User: How does this 94-residue minibinder sit on its target, the Holliday junction resolvase from Phrappuccinovirus?

Target: MKHWEEHEGFVNEYLGISGTPASGSQWHAEGDGVDNRHPDEAVFPLIVDCKLTEKKSFSLKAQVLEQWHQKAMLLGKRFAMPIRFWKPGSRVYADYILVGLPDFKEVLDAARQHWAHERGQS

Starting design: SKKAKKKKKKALKKILKIYKKVLKKAIKKAKKKGKGKSLKEKKKIARKIIKKEIKNFVKQVKKVPNVSKKQASNSTKLVAKEALYKVEQALASQ

Modelled complex:
């Protein structure tokens, strides 16, 4: 199995999303992973575009991020870009995720509300 | 199927076009009404304008073929949030 396929598989499993049939897929409109596990009840559904690099840095273009964000928004989903840094011959990974600031703020507000409730309202 | 995927792509392009026009109009209106206003007043103006403009977005998206009601509803929620964010940023940089 190729390293990029392993990365996509890990991301999909870890985030609780299903892979598109994208690794042999006819069409790439939905990205590398789509939140379809509970199609009628998906909450905060994601579209992901996974990036894997052997380098110590990763280059991003604002236009590419904007296009992904707009596509996700129009599909009623949230864009995220999981980024994995790795060394050839190693199974030690550094995993990060890029998300739009407004989407992260929404997640952060919800998480803070939850933890404030657990502490202050018991 | 290849035909179903092509129809989906066409629908997304049409919705994107509608969104861009609605956003451009919302920003233009907001800048006119928000000129010389406080940040608090600018946020109120942005919310009021987006509330109106999102109704226009919904009306136009309903005319796009091959868009389910669930997809339109979910996208409308996110479009409203995104448009509000962008209008607020445009007013803050005024």
């Amino acid at each position: 199995m190729k390293h990029w396929e392993e990365h996509e598989g890990f991301v999909n499993e870890y985030l609780g999303i299903s892979g598109t049939p994208a690794s042999g897929s006819q069409w790439h409109a939905e990205g590398d992973g789509v939140d379809n596990r509970h199609p009628d009840e998906a909450v905060f559904p994601l579209i992901v575009d996974c990036k894997l690099t052997e380098k110590k840095s990763f280059s991003l273009k604002a236009q590419v991020l904007e296009q992904w964000h707009q596509k996700a928004m129009l599909l009623g989903k949230r864009f995220a870009m999981p980024i994995r840094f790795w060394k050839p011959g190693s199974r030690v990974y550094a995993d990060y995720i890029l998300v739009g600031l407004p989407d992260f703020k929404e997640v952060l507000d919800a998480a803070r509300q939850h933890w404030a409730h657990e502490r202050g309202q018991s | 199927s290849k035909k179903a995927k092509k129809k989906k792509k066409k629908a997304l392009k049409k919705i994107l076009k509608i969104y861009k026009k609605v956003l451009k109009k919302a920003i233009k209106k907001a800048k006119k009404k928000g000129k010389g206003k406080s940040l608090k007043e600018k946020k109120k103006i942005a919310r009021k304008i987006i509330k109106k403009e999102i109704k226009n977005f919904v009306k136009q998206v309903k005319k796009v073929p091959n868009v389910s009601k669930k997809q339109a509803s979910n996208s409308t929620k996110l479009v409203a949030k995104e448009a509000l964010y962008k209008v607020e940023q445009a007013l803050a940089s005024q």

Advisor: Its first and third helices gather around a hydrophobic patch, target M73, L74 and L75, using binder L12, I15, L16, Y19, L78 and V79. Nearby, binder E82 hydrogen-bonds to target H69, while binder K70, K81 and K86 form salt bridges with target D40, E106 and E66, respectively. All structures and binding outcomes here are computed predictions, not measurements.

User: What does the binder mutation Q71N do?

Advisor: Computed binding is about unchanged, so the start remains the running best. This third-helix glutamine only grazes target L74 and L75, and the shorter asparagine makes no lasting contact, so there seems little to lose.

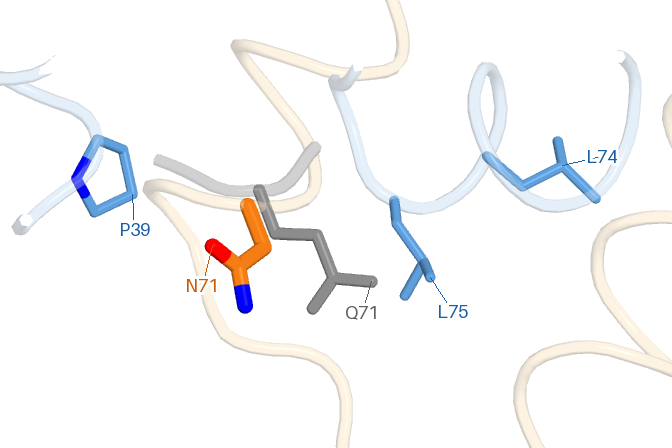
Q71N is shown with target P39, L74 and L75, the old side chain in gray, the new in orange and the target residues in blue. Throughout, dashed lines are the polar contacts of just the one model drawn; some don't hold up in repeat predictions, and the text doesn't count them.

User: And L78D?

Advisor: It ranks worse and is dropped. The leucine rests against target M73, G76, K77 and R78, whereas the aspartate variant cannot be placed reliably. Burying a charge there is probably costly.

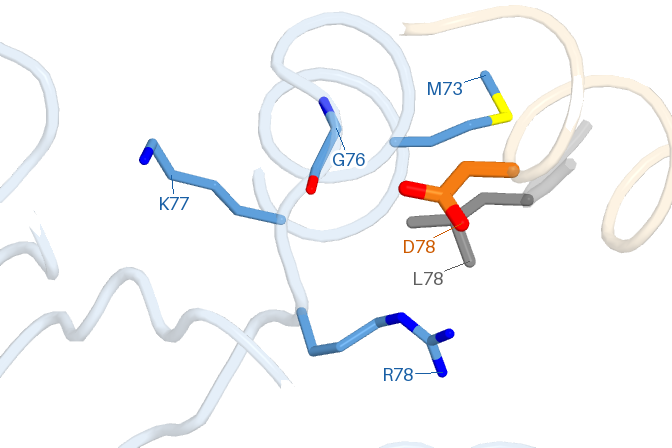
L78D is shown with target M73, G76, K77 and R78.

User: What about E82W?

Advisor: It is predicted to bind better and becomes the running best. Tryptophan keeps the glutamate's packing against target H69 and M73, reaches G100, P102 and D103, and hydrogen-bonds to D103 instead of H69. Binder K81 gains target P102 and a salt bridge to D103, and binder Y85 gains target L101. The large ring appears to span two target helices.

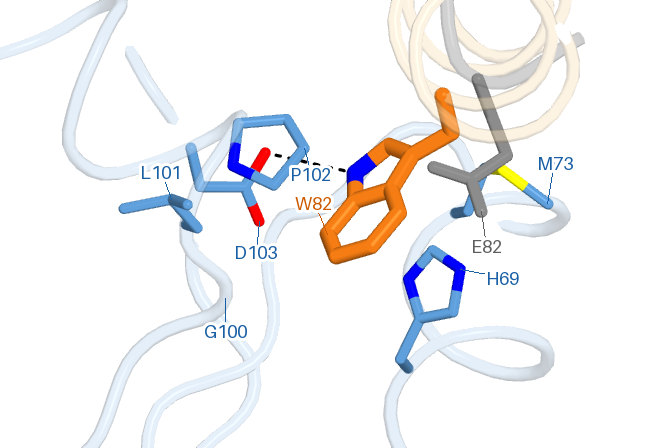
E82W is shown among target H69, M73 and G100 through D103.

User: How does adding L16R/W82F/Y85W fare?

Advisor: Computed binding goes down, so none is kept. Binder R16 hydrogen-bonds to target Q70, but F82 retains only target M73, and W85 loses target L101. The reduced reach at 82 is a plausible cause, though it is not isolated.

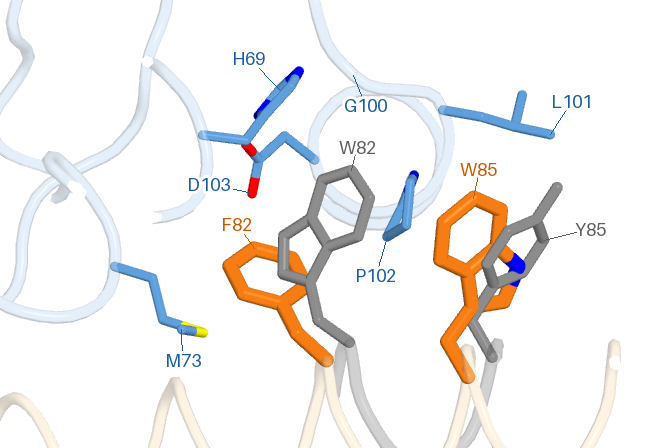
W82F and Y85W appear with target H69, M73 and G100 through D103.

User: And S75Y/K81D/Y85I?

Advisor: This variant ranks far worse, with no dependable bound structure. The replaced residues touch target L74 and the L101 to E106 region. Aspartate at 81 would face target D103 and E106, so repulsion may contribute.

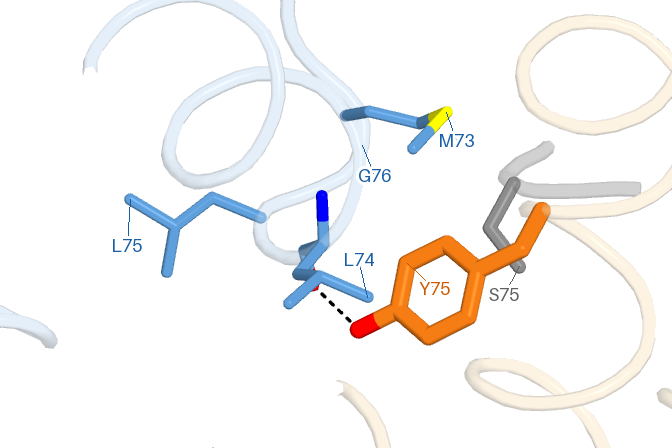
S75Y appears beside target M73 through G76.

User: What happens with K70L/K81M/W82Q?

Advisor: It is strongly disfavored by the calculation, and its placement is uncertain. Neutral replacements cannot keep the lysines' salt bridges to target D40, D103 and E106, and the broad tryptophan ring goes too. Any of these losses could matter.

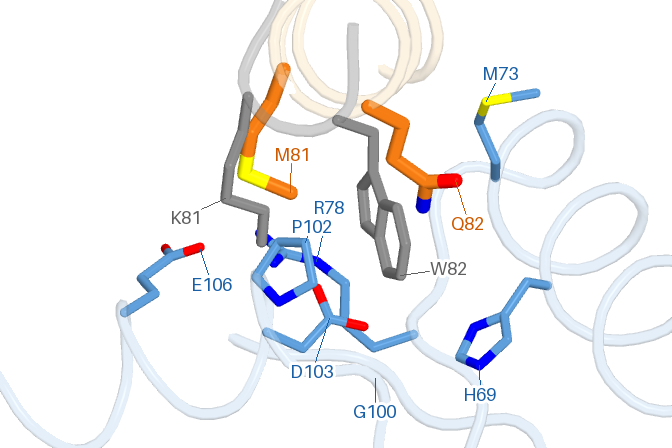
W82Q and K81M are drawn with target H69, M73, D103 and E106.

User: What about S75F alone?

Advisor: It is predicted to weaken binding. Phenylalanine touches target L74 just as serine does, but binder W82 loses its hydrogen bond to target D103. The extra bulk may disturb how the third helix sits.

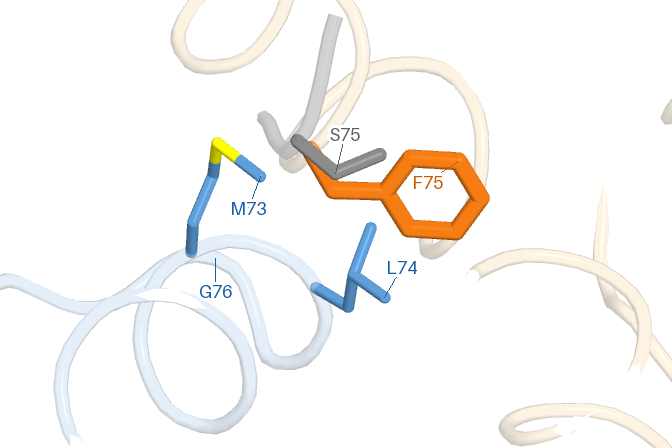
S75F is drawn with target M73, L74 and G76.

User: And L39K/K81M?

Advisor: Computed binding falls sharply, with no trustworthy pose, leaving E82W alone as the running best. Binder L39, in the second helix, has no stable target contact, while K81 pairs with target D103 and E106. Losing those bridges is a likely cause, although L39K could also disturb the binder's fold.

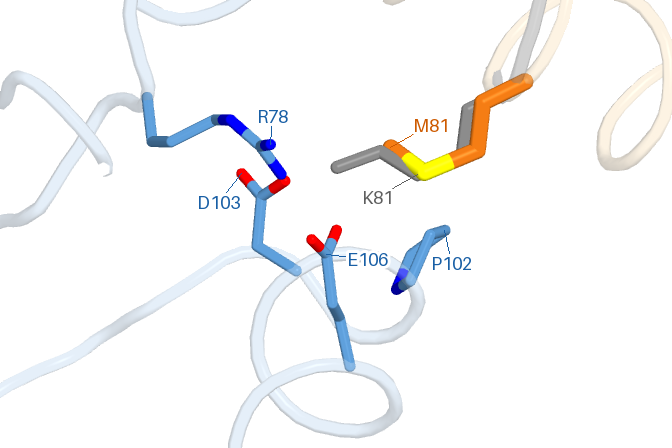
K81M is shown with target R78, P102, D103 and E106.

User: How about K9E/L16K?

Advisor: This first-helix pair ranks better and joins E82W in the running best. Position 9 has no lasting target contact either way, and K16 keeps target L74 while giving up Q70. Binder Y19 now reaches target L74, and binder Q71 hydrogen-bonds to that residue's backbone and packs against target L75. The binder may settle more snugly, but neither mutation can be credited alone.

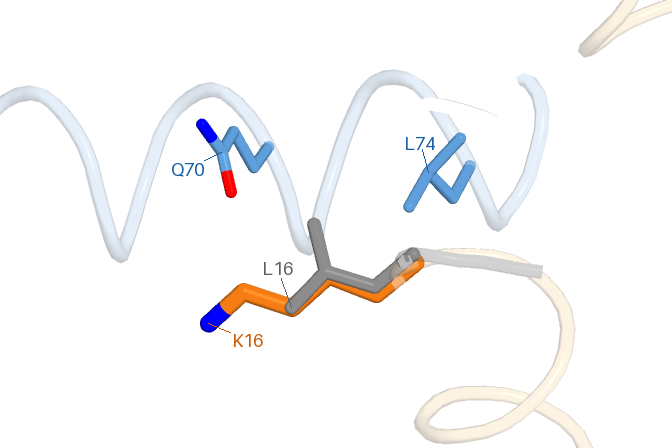
L16K appears beside target Q70 and L74.

User: What does K16L/K81Q/W82T do to that?

Advisor: It is predicted to bind far worse. Binder L16 regains target Q70, but Q81 only brushes target R78 and E106. Binder T82 hydrogen-bonds to target H69 and touches M73 without reaching G100, P102 or D103. Losing hold of that second patch probably contributes.

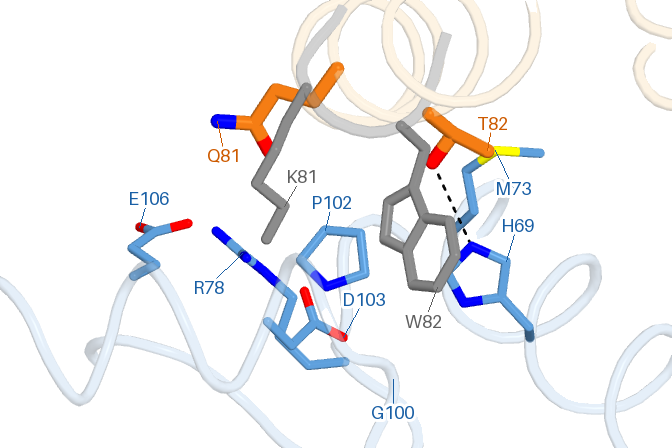
W82T and K81Q appear with target H69, M73, R78, D103 and E106.

User: And S75N?

Advisor: It ranks worse. Asparagine keeps the contact with target L74 and adds hydrogen bonds to the backbone of L74 and G76. However, binder Q71 loses its backbone bond and packing, and binder N74 loses target G76. The new bonds seem to come at the neighbors' expense.

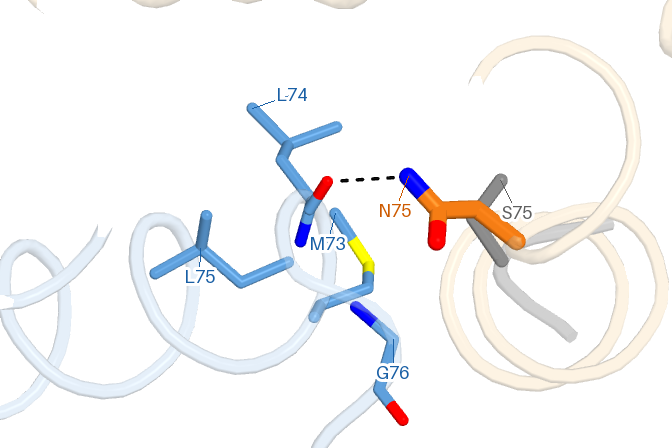
S75N is shown with target M73 through G76.

User: What about Q71M/W82N?

Advisor: The calculation heavily disfavors it. Methionine's side chain cannot donate glutamine's hydrogen bond to target L74, and binder N82 reaches only target H69 and M73. A new salt bridge from binder K8 to target E30 apparently does not compensate.

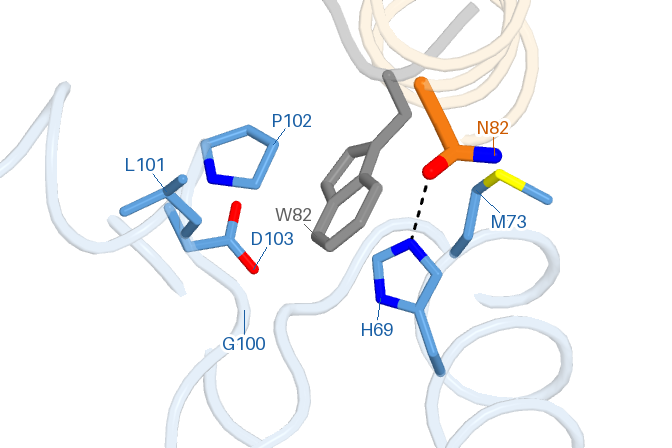
W82N is drawn among target H69, M73 and G100 through D103.

User: How does N74T/S75Y/Y85M fare?

Advisor: It ranks far worse and yields no reliable complex. The original residues touch target G76, L74, and L101 with P102, respectively. Crowding at 75 or losing the ring at 85 could be responsible, but there are no new contacts to judge by.

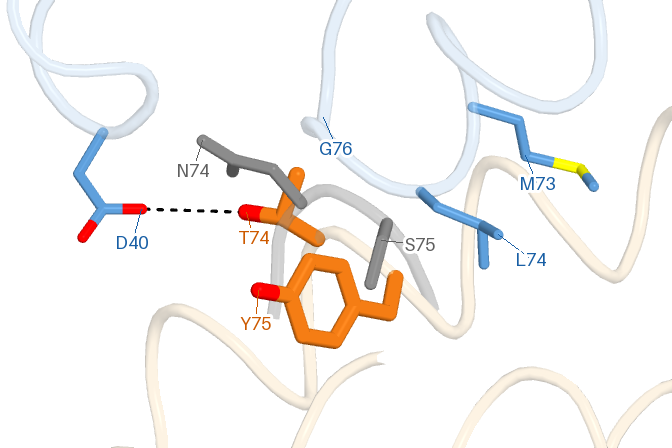
S75Y and N74T appear with target D40, M73, L74 and G76.

User: And K63G/W82Q?

Advisor: Computed binding drops steeply. Position 63 makes no stable target contact before or after, though glycine could loosen the second helix. Binder Q82 holds only target H69 and M73, and binder K81 loses target P102 and its bridge to D103. This suggests that the tryptophan also helps position its neighbor.

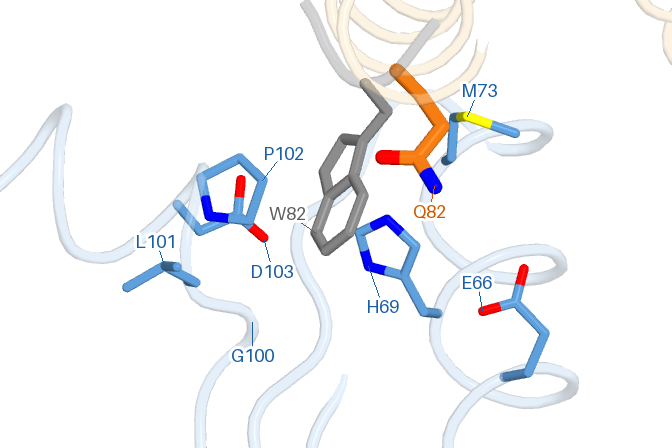
W82Q is shown with target E66, H69, M73 and G100 through D103.

User: What does Q71W do?

Advisor: It is predicted to bind worse, so the running best remains K9E/L16K/E82W. Tryptophan keeps a hydrogen bond to the backbone of target L74 and packs against target W27 instead of L75. The binder shifts, and its N74, S75 and L78 lose target G76, L74 and M73, respectively, apparently trading central packing for an outlying contact.

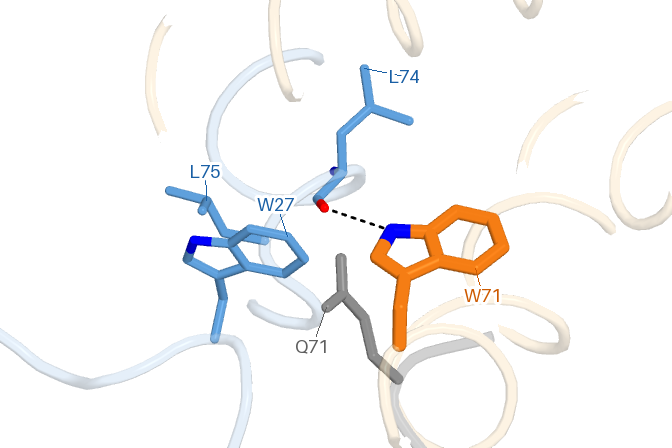
Q71W appears with target W27, L74 and L75.

User: And I15M/K70R/K86Y?

Advisor: It is predicted to strengthen binding and becomes the running best. Binder M15 touches target L74 as isoleucine does, and binder F57 gains that contact while Y19 loses it. Binder R70 and Y86 give up the salt bridges to target D40 and E66, with the tyrosine only skimming target E66 and H69. These contacts do not readily explain the gain.

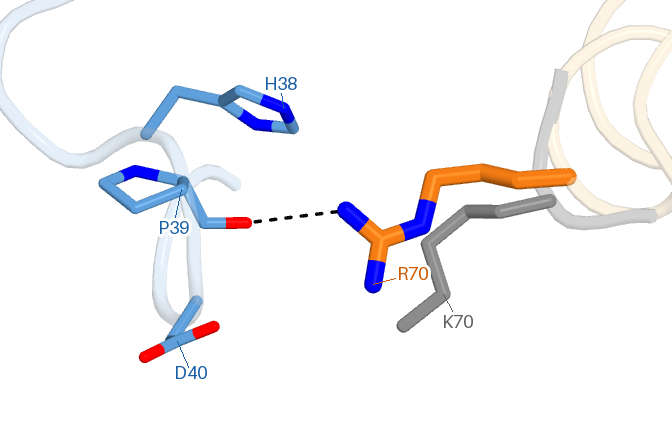
K70R is drawn with target H38, P39 and D40.

User: Which design ranks best overall?

Advisor: The one carrying K9E/I15M/L16K/K70R/E82W/K86Y ranks far better than the start, and its interface is confidently predicted.

Final design: SKKAKKKKEKALKKMKKIYKKVLKKAIKKAKKKGKGKSLKEKKKIARKIIKKEIKNFVKQVKKVPNVSKRQASNSTKLVAKWALYYVEQALASQ

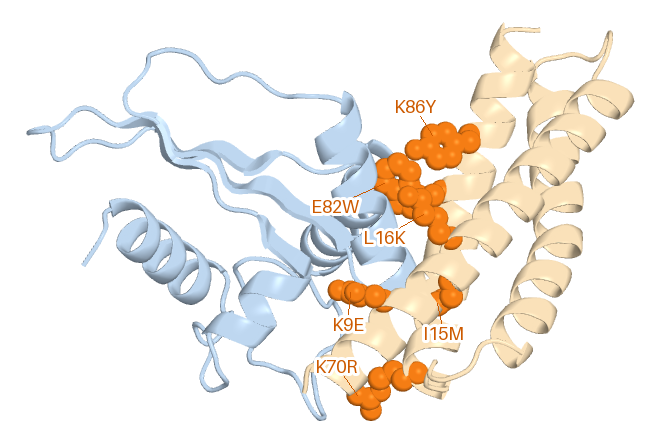
The final complex shows the target in pale blue and the binder in pale orange, with side chains that differ from the start as orange spheres.

User: What does this target want from a binder?

Advisor: The predictions favor mostly hydrophobic cover over target M73, L74 and L75, supplied by binder L12, M15, Y19, F57, L78 and V79, with Q71 bonding to the target backbone. They favor tryptophan at binder 82, the only gain traced to a single mutation, spanning target H69 and M73 across to P102 and D103. Beside it, they appear to favor lysine at 81 for target D103 and E106, and tyrosine at 85 for target L101 and P102, though those positions change only in combinations.

They disfavor aspartate at binder 78, the larger replacements tried for serine at 75, tryptophan at 71, and every variant that shrinks W82 or removes the positive charge at 81. The salt bridges from binder 70 and 86 look dispensable, and added contacts are disfavored when they cost existing ones around the central patch.